Antibody variants against the bromodomain of human Bromodomain-containing protein 2

Target sequence: RVTNQLQYLHKVVMKALWKHQFAWPFRQPVDAVKLGLPDYHKIIKQPMDMGTIKRRLENNYYWAASECMQDFNTMFTNCYIYNKPTDDIVLMAQTLEKIFLQKVASM

Starting antibody Fv, numbered sequentially along each chain (H: heavy, L: light, target residues unprefixed): VH: QVQLVQSGAEVKKPGASVKVSCKAFGYDFTDAFIHWVRQAPGQGLEWVGWIHADQGKTNYAQKFQGRVTMTRDTSISTAYMELSRLRSDDTAVYYCARLLEDGTGMDIWGQGTMVTVSS VL: DIQMTQSPSSVSASVGDRVTIACRASESINIDVNWYQQRPGKAPQLLIYAADDLESGVPSRFSGSGSGTDFTLTINSLQPEDFATYYCQQIHGLQQTFGGGTKLEIK

Structure prediction before any mutation:
């Protein structure tokens, strides 16, 4: 479905996050084999990434903005669950999440 | 106006340390990373590292790991870079540059601090 | 570390000319490239971020393009103030690197 809020999530929010300096680890699904993370899928049961969200937005997969926002929240939360609070990837996710929340508040 | 103002030129002997300051004006200092970039005379730009102004977390170029320390004091909106065990090939202009948390490039640069290392 | 190979190292051109500067990454970095201008004796200034986005206040005669490994900066109709050194920068990781620079000189 296409709504004004889903269009904003696609054209404003995703556009900004995708271009961000810290976007690169989140543009595709976590490859547990390539990254040497054998326990990743034991701990993370709902993997999510911006590439998947972007495809879902492009294919009109979502019925409501809240479904897309939940996918973003899942992506950030997965990062916080799996990694140590002091890991660089956590600062990167926190930075992207702050931008996400700021832009969503303007929706 | 938004600007970064750096401390003045330094002349040091090999083996000494130098600490360069970078004071921010005109924006919320905690909304950005401060990057440090150096440029030897007649040479290109070389990234030294960054510090997250709010959390104080740092990332250094591998070449400088163990010799560089980046800190900040949020109460005076100032970032610092200290380089130890100086040698002659550390002679360069050292720049600080702002990278906003919501930005993708270093949009505001300090004026540069010349550090000369000579016997 | 991702190396950025910039070419040419120098170029001579006249006011009004069109100039293209190339930058190649040692591995795919998506759109994670910025471009900077540095006039003699001055700090660098950001021109382009995210491969093709103009920084605020940058004249429209500057444009960027590329994705993956090959990136270009184009200056249409050179002006006297454009004679400077230009650097590309990759931001596709925690370890950032600059290209070697291209000095643009008046013919």
């Amino acid at each position: 479905r296409v709504t004004n809020q889903l269009q904003y999530l696609h054209k404003v929010v995703m556009k900004a996050l995708w271009k961000h300096q810290f976007a690169w680890p989140f543009r595709q699904p976590v490859d547990a084999v390539k990254l040497g993370l054998p326990d990743y899928h034991k701990i993370i049961k709902q993997p999510m990434d911006m590439g998947t969200i972007k495809r879902r937005l492009e294919n009109n997969y979502y019925w409501a903005a809240s479904e897309c926002m939940q996918d973003f929240n899942t992506m950030f939360t997965n990062c916080y669950i799996y990694n140590k609070p002091t890991d660089d990837i956590v600062l990167m996710a926190q930075t992207l999440e702050k931008i996400f929340l700021q832009k969503v508040a303007s929706m | 106006q938004v600007q970064l103002v750096q401390s003045g030129a330094e002349v040091k002997k090999p083996g000494a340390s130098v600490k360069v300051s970078c004071k921010a004006f005109g924006y919320d200092f905690t909304d950005a990373f401060i990057h440090w970039v150096r440029q030897a005379p007649g040479q290109g730009l070389e990234w030294v590292g960054w510090i997250h102004a709010d959390q104080g977390k740092t990332n250094y170029a591998q070449k400088f790991q163990g010799r560089v320390t980046m800190t900040r004091d949020t109460s005076i909106s100032t970032a610092y870079m200290e380089l130890s065990r100086l040698r002659s090939d550390d002679t360069a202009v050292y720049y600080c540059a702002r990278l906003l948390e919501d930005g993708t490039g270093m949009d505001i640069w300090g004026q540069g601090t010349m550090v000369t290392v000579s016997s | 570390d991702i190396q950025m190979t910039q070419s040419p190292s120098s170029v001579s051109a006249s006011v009004g000319d069109r100039v293209t500067i190339a930058c190649r990454a040692s591995e795919s970095i998506n759109i994670d490239v910025n471009w900077y201008q540095q006039r003699p004796g001055k700090a660098p200034q950001l021109l382009i971020y995210a491969a093709d986005d103009l920084e605020s206040g940058v004249p429209s005669r500057f444009s960027g393009s590329g994705s993956g490994t090959d990136f270009t900066l184009t200056i249409n109709s050179l002006q006297p103030e454009d004679f400077a050194t230009y650097y590309c920068q990759q931001i596709h990781g925690l370890q950032q690197t600059f290209g070697g620079g291209t000095k643009l000189e008046i013919k």

All structures and binding changes here are computed predictions, not laboratory observations.

Would the H:Q55K mutant be predicted to bind the target better or worse than the starting design?

Result: Worse, so the starting design remains the incumbent, the best so far. This CDR-H2 glutamine hydrogen-bonds to target Q94, and lysine does the same, while L:L94 gains packing against M92. These contacts do not explain the decline.

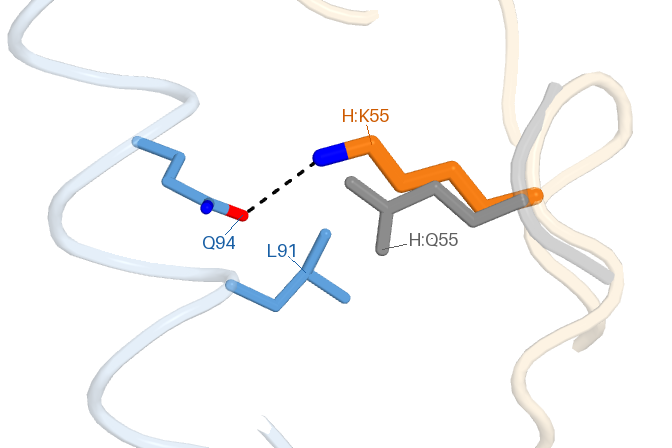
H:Q55K with target L91 and Q94, showing the old side chain in gray, the new one in orange and target residues in blue. These views use one predicted model apiece and draw its polar contacts as dashes; some don't hold up in repeat predictions, and the text doesn't count them.

How do H:N59R and H:E101N together alter predicted recognition of the target?

Result: Recognition worsens, and neither is kept. In CDR-H2, arginine turns a hydrogen bond to D88 into a salt bridge. In CDR-H3, asparagine keeps the backbone hydrogen bond to H20 but lacks the charge for glutamate's salt bridge with K98. Elsewhere, H:K57 gains a bond to the D87 backbone and H:Q55 loses its bond to Q94. The missing K98 pairing is a plausible cost, though neither substitution is tested alone.

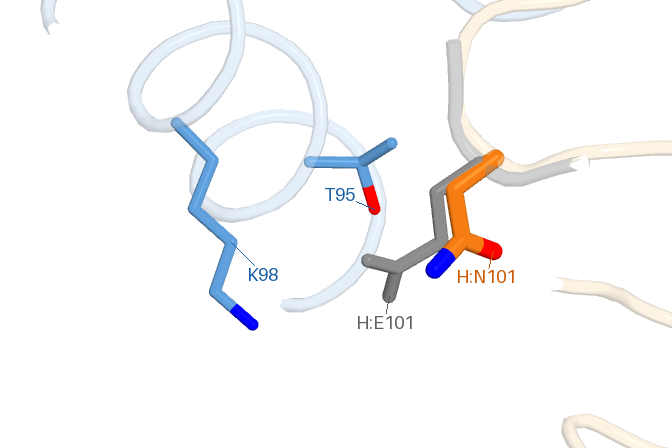
H:E101N with target T95 and K98.

Up, down or flat: where does computed binding go with H:H52M and H:L99T?

Result: Down, and the incumbent stays. Methionine lies against L91 as the CDR-H2 histidine does, but the shorter threonine in CDR-H3 gives up most of leucine's contact with Q21. The bond from H:Q55 to Q94 also goes. New packing by H:F33 and H:W50 and a salt bridge from H:D54 to K98 apparently do not compensate.

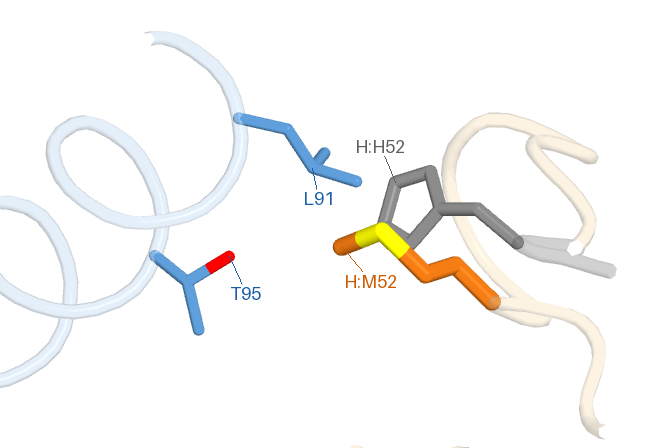
H:H52M with target L91 and T95.

Does L:L94D weaken or strengthen the binder's modelled grip?

Result: Neither; it is essentially unchanged, and leucine stays. This CDR-L3 leucine rests against D88, whereas aspartate only grazes W24, and H:W50 picks up contact with F22. Leucine's contact with the acidic D88 therefore seems to be worth little.

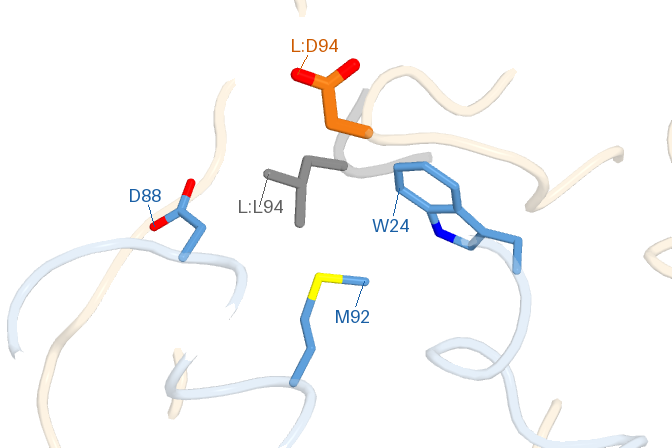
L:L94D with target W24, D88 and M92.

Suppose H:H52I, H:K57N and L:D53Q are introduced. What is expected to happen to binding?

Result: It would probably weaken greatly, so all three are dropped. In the incumbent, H:H52 and H:K57 of CDR-H2 both touch L91, and the lysine also bonds to the T86 backbone and pairs with D88. L:D53 of CDR-L2 pairs with K19. The mutant removes the binder's charge from both salt bridges, but it cannot be placed reliably on the target, so its contacts are unknown.

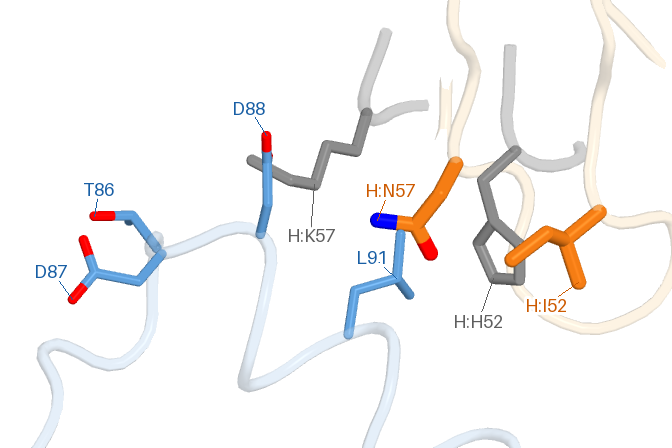
H:K57N and H:H52I with target T86, D87, D88 and L91.

Would a mutant with H:K57N, H:T104V and L:G93S be predicted to bind better or worse than the incumbent?

Result: Slightly better, and all three are carried forward. H:N57 keeps lysine's contact with L91 but not those with T86 and D88. In CDR-H3, valine lacks the hydroxyl with which threonine bonds to the K19 backbone, and only brushes K19 and H20. In CDR-L3, serine skims W24 as glycine does. L:L94 gains M92, and H:Q55 loses its bond to Q94. With polar contacts lost, the small gain has no clear structural explanation.

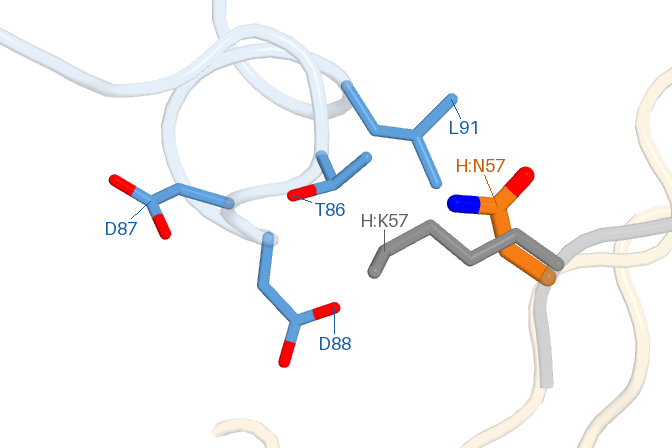
H:K57N with target T86, D87, D88 and L91.

How do H:Q55Y and H:N57I change the way the binder is predicted to recognise the target?

Result: Recognition worsens sharply, and the incumbent stands. Tyrosine presses on L91, which glutamine hardly reaches, and isoleucine keeps asparagine's contact there. Despite some new packing elsewhere, H:H52 loses L91, H:N59 its bond to D88, and L:N30 its contact with R27. Two bulkier, greasier residues may crowd CDR-H2 around L91.

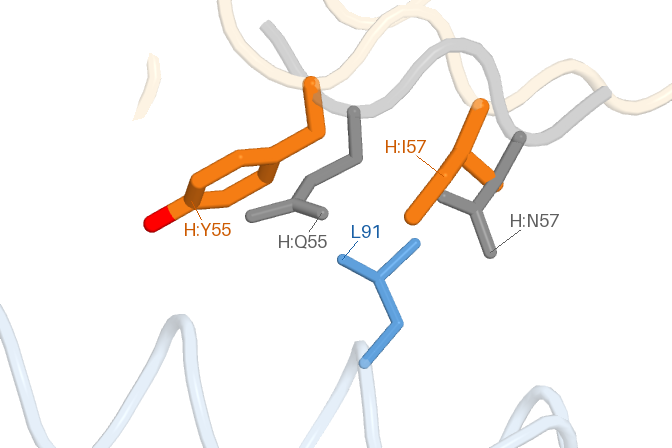
H:N57I and H:Q55Y with target L91.

Is predicted binding up, down or flat with H:L99V and L:L94Y?

Result: Up, and this mutant becomes the incumbent. Leucine at L:94 contacts D88 and M92, while tyrosine lies against W24 and M92, whose indole and sulfur are good partners for an aromatic ring. Valine at H:99 largely withdraws from Q21, but the neighbouring H:L100 backbone now hydrogen-bonds to it. L:D53 adds packing on K19, and H:N59 loses its bond to D88. Either substitution, or both, could supply the gain.

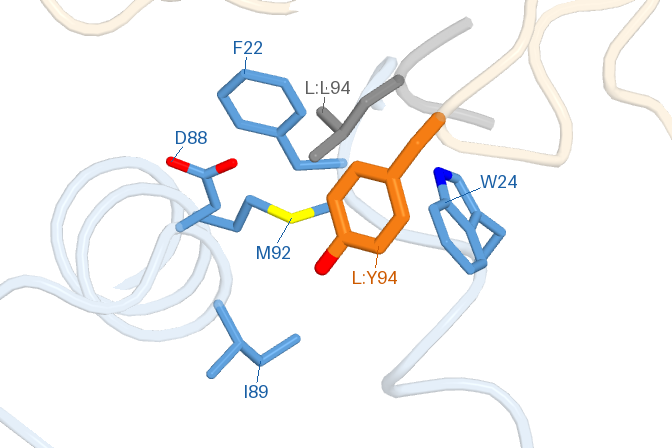
L:L94Y with target F22, W24, D88, I89 and M92.

Does the reversion L:S93G loosen or tighten the computed grip?

Result: Neither; it is about the same, and serine stays. Both residues make only glancing contact with W24, and H:F33 gains packing on Q21. Serine thus appears to add little, at least in this background.

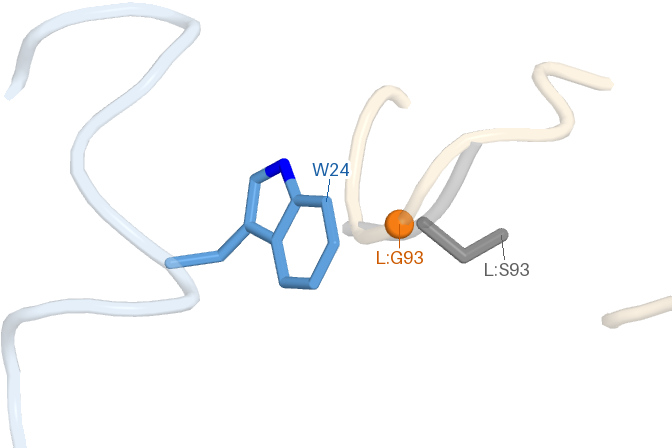
L:S93G with target W24.

Suppose CDR-H3 receives H:V99T, H:E101L and H:D102N. What does the prediction say about binding?

Result: It would likely fall steeply, and none is kept. Threonine, like valine, scarcely reaches Q21, and asparagine keeps aspartate's contact with target I99. Leucine preserves the backbone bond to H20 but forfeits the K98 salt bridge. H:L100 loses its bond to Q21, while H:N59 regains one to D88. Both mutants that neutralise H:E101 fare worse, which suggests that its charge matters without isolating it.

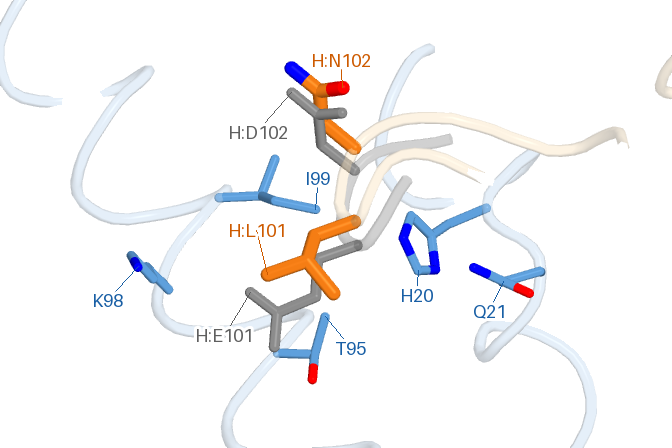
H:E101L and H:D102N with target H20, Q21, T95, K98 and I99.

Would H:Q55L be expected to bind better or worse than the incumbent?

Result: Neither; about the same, so glutamine remains. In this background it has only marginal contact with L91 and Q94. Leucine just brushes L91, and H:E101 adds packing on T95. A side chain so loosely engaged can evidently lose its amide at little cost.

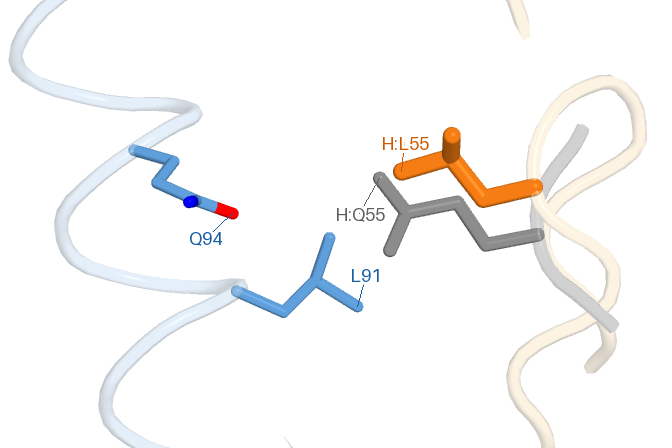
H:Q55L with target L91 and Q94.

How do L:N30Y, L:S93G and L:Q95G affect modelled recognition?

Result: Recognition worsens, leaving the incumbent in place. The CDR-L1 tyrosine keeps asparagine's contact with R27 and adds packing and a hydrogen bond to W18. L:93 still only skims W24, and L:95 has no stable contact before or after. L:D52 gains a salt bridge to K19, but L:D53 loses its packing there and L:Y94 loses M92. Glycines on both sides of L:Y94 may loosen CDR-L3, although L:N30Y could also be responsible.

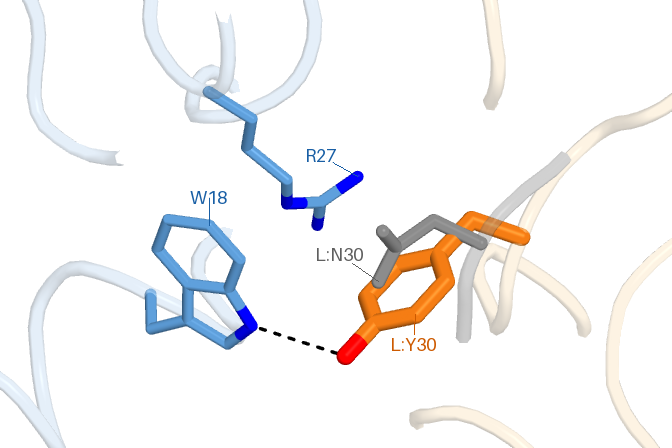
L:N30Y with target W18 and R27.

Up, down or flat: what does H:N57H do to computed binding?

Result: Slightly up, and histidine joins the incumbent. Asparagine contacts only L91, whereas histidine also lies against D88 and hydrogen-bonds to it. As the sole substitution, it earns the credit. Its ring plausibly suits this mixed patch, offering a flat face to the leucine and a polar nitrogen to the aspartate.

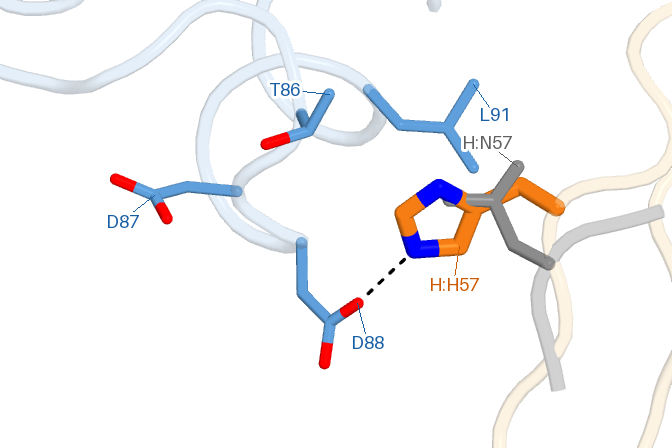
H:N57H with target T86, D87, D88 and L91.

Do H:Q55L, H:V104E and L:H92I weaken or strengthen the predicted grip?

Result: They weaken it greatly and are discarded. In the incumbent, H:Q55 is barely engaged, H:V104 rests on H20 and L:H92 of CDR-L3 rests on W24. The mutant yields no trustworthy bound structure to compare. Since H:Q55L alone changes little, suspicion falls on the new charge at H:104 or the lost ring at L:92.

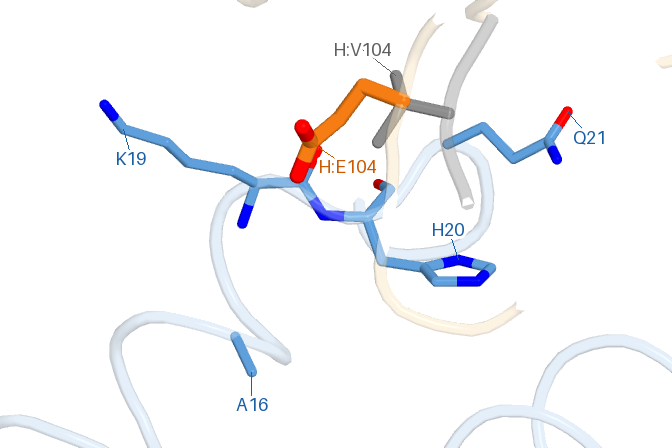
H:V104E with target A16, K19, H20 and Q21.

Suppose the light chain takes L:N30Y, L:D53E and L:H92V. What happens to modelled binding?

Result: It would probably be far weaker, so the incumbent holds. Tyrosine again adds W18 to the R27 contact. Glutamate keeps aspartate's salt bridge to K19 but not its packing. Valine still touches W24 and adds a backbone bond to it. Other contacts form too, yet L:Y94 loses W24, H:V104 loses H20 and H:L100 loses its bond to Q21. The new contacts may come at the expense of more useful ones.

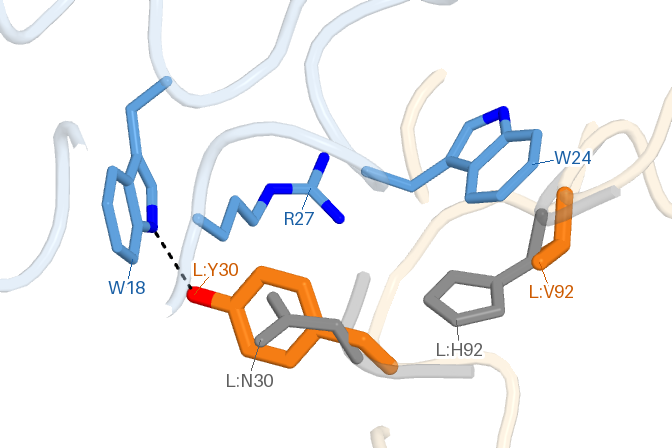
L:N30Y and L:H92V with target W18, W24 and R27.

Would the mutant with H:D102M, H:G103N and L:I91V be predicted to bind better or worse than the incumbent?

Result: Worse, and none is adopted. Methionine extends aspartate's contact with target I99 to Q102. Asparagine replaces glycine's backbone bond to Q21 with one to H20, and H:L100 also loses its bond to Q21. In CDR-L3, valine keeps isoleucine's contact with Q21 and L:Q96 gains a bond there, while L:D53 loses packing on K19. Replacing the flexible glycine may disturb how CDR-H3 fits around Q21.

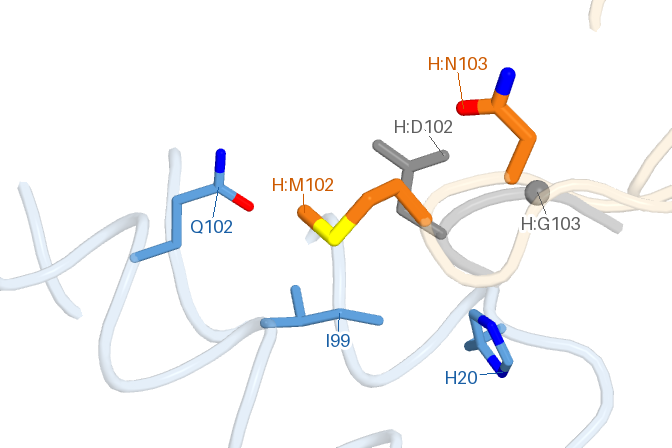
H:D102M and H:G103N with target H20, I99 and Q102.

The best design overall is the incumbent carrying H:K57H, H:L99V, H:T104V, L:G93S and L:L94Y. It is predicted to bind far better than the start, with a confidently modelled interface.

Its sequence: VH: QVQLVQSGAEVKKPGASVKVSCKAFGYDFTDAFIHWVRQAPGQGLEWVGWIHADQGHTNYAQKFQGRVTMTRDTSISTAYMELSRLRSDDTAVYYCARVLEDGVGMDIWGQGTMVTVSS VL: DIQMTQSPSSVSASVGDRVTIACRASESINIDVNWYQQRPGKAPQLLIYAADDLESGVPSRFSGSGSGTDFTLTINSLQPEDFATYYCQQIHSYQQTFGGGTKLEIK

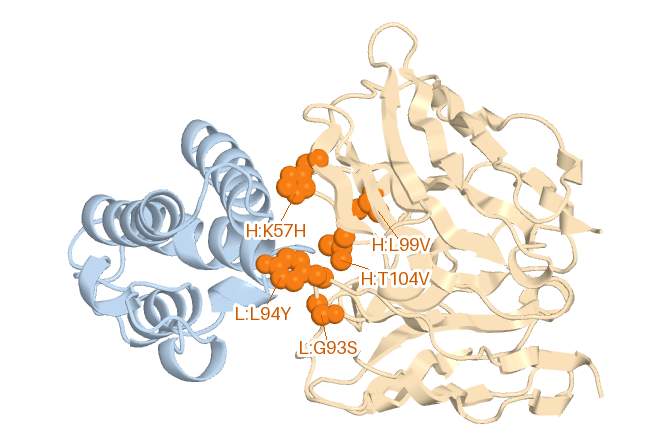
The whole final complex, with the target pale blue, the binder pale orange and side chains that differ from the start as orange spheres.

What does this target want from a binder? The predictions favor rings against its hydrophobic residues: H:F33 on F22 and L91, H:W50 and H:H52 on L91, L:H92 on W24, and tyrosine at L:94 across W24, D88 and M92. At H:57 they slightly prefer histidine, which both packs and hydrogen-bonds, to asparagine.

They also favor keeping acids opposite the target's basic residues, with H:E101 at K98, L:D32 at R27 and L:D53 at K19. The preferred CDR-H3 holds H20 and Q21 through the backbone of H:L100, H:E101 and H:G103, flanked by compact valines at H:99 and H:104, though neither valine is tested alone.

Leucine at H:55 and glycine at L:93 are tolerated, but lysine at H:55 is disfavored. On the less certain evidence of combined substitutions, the predictions also argue against neutralising H:E101, crowding CDR-H2, putting tyrosine at L:30 or glutamate at H:104, and replacing H:G103 or L:H92.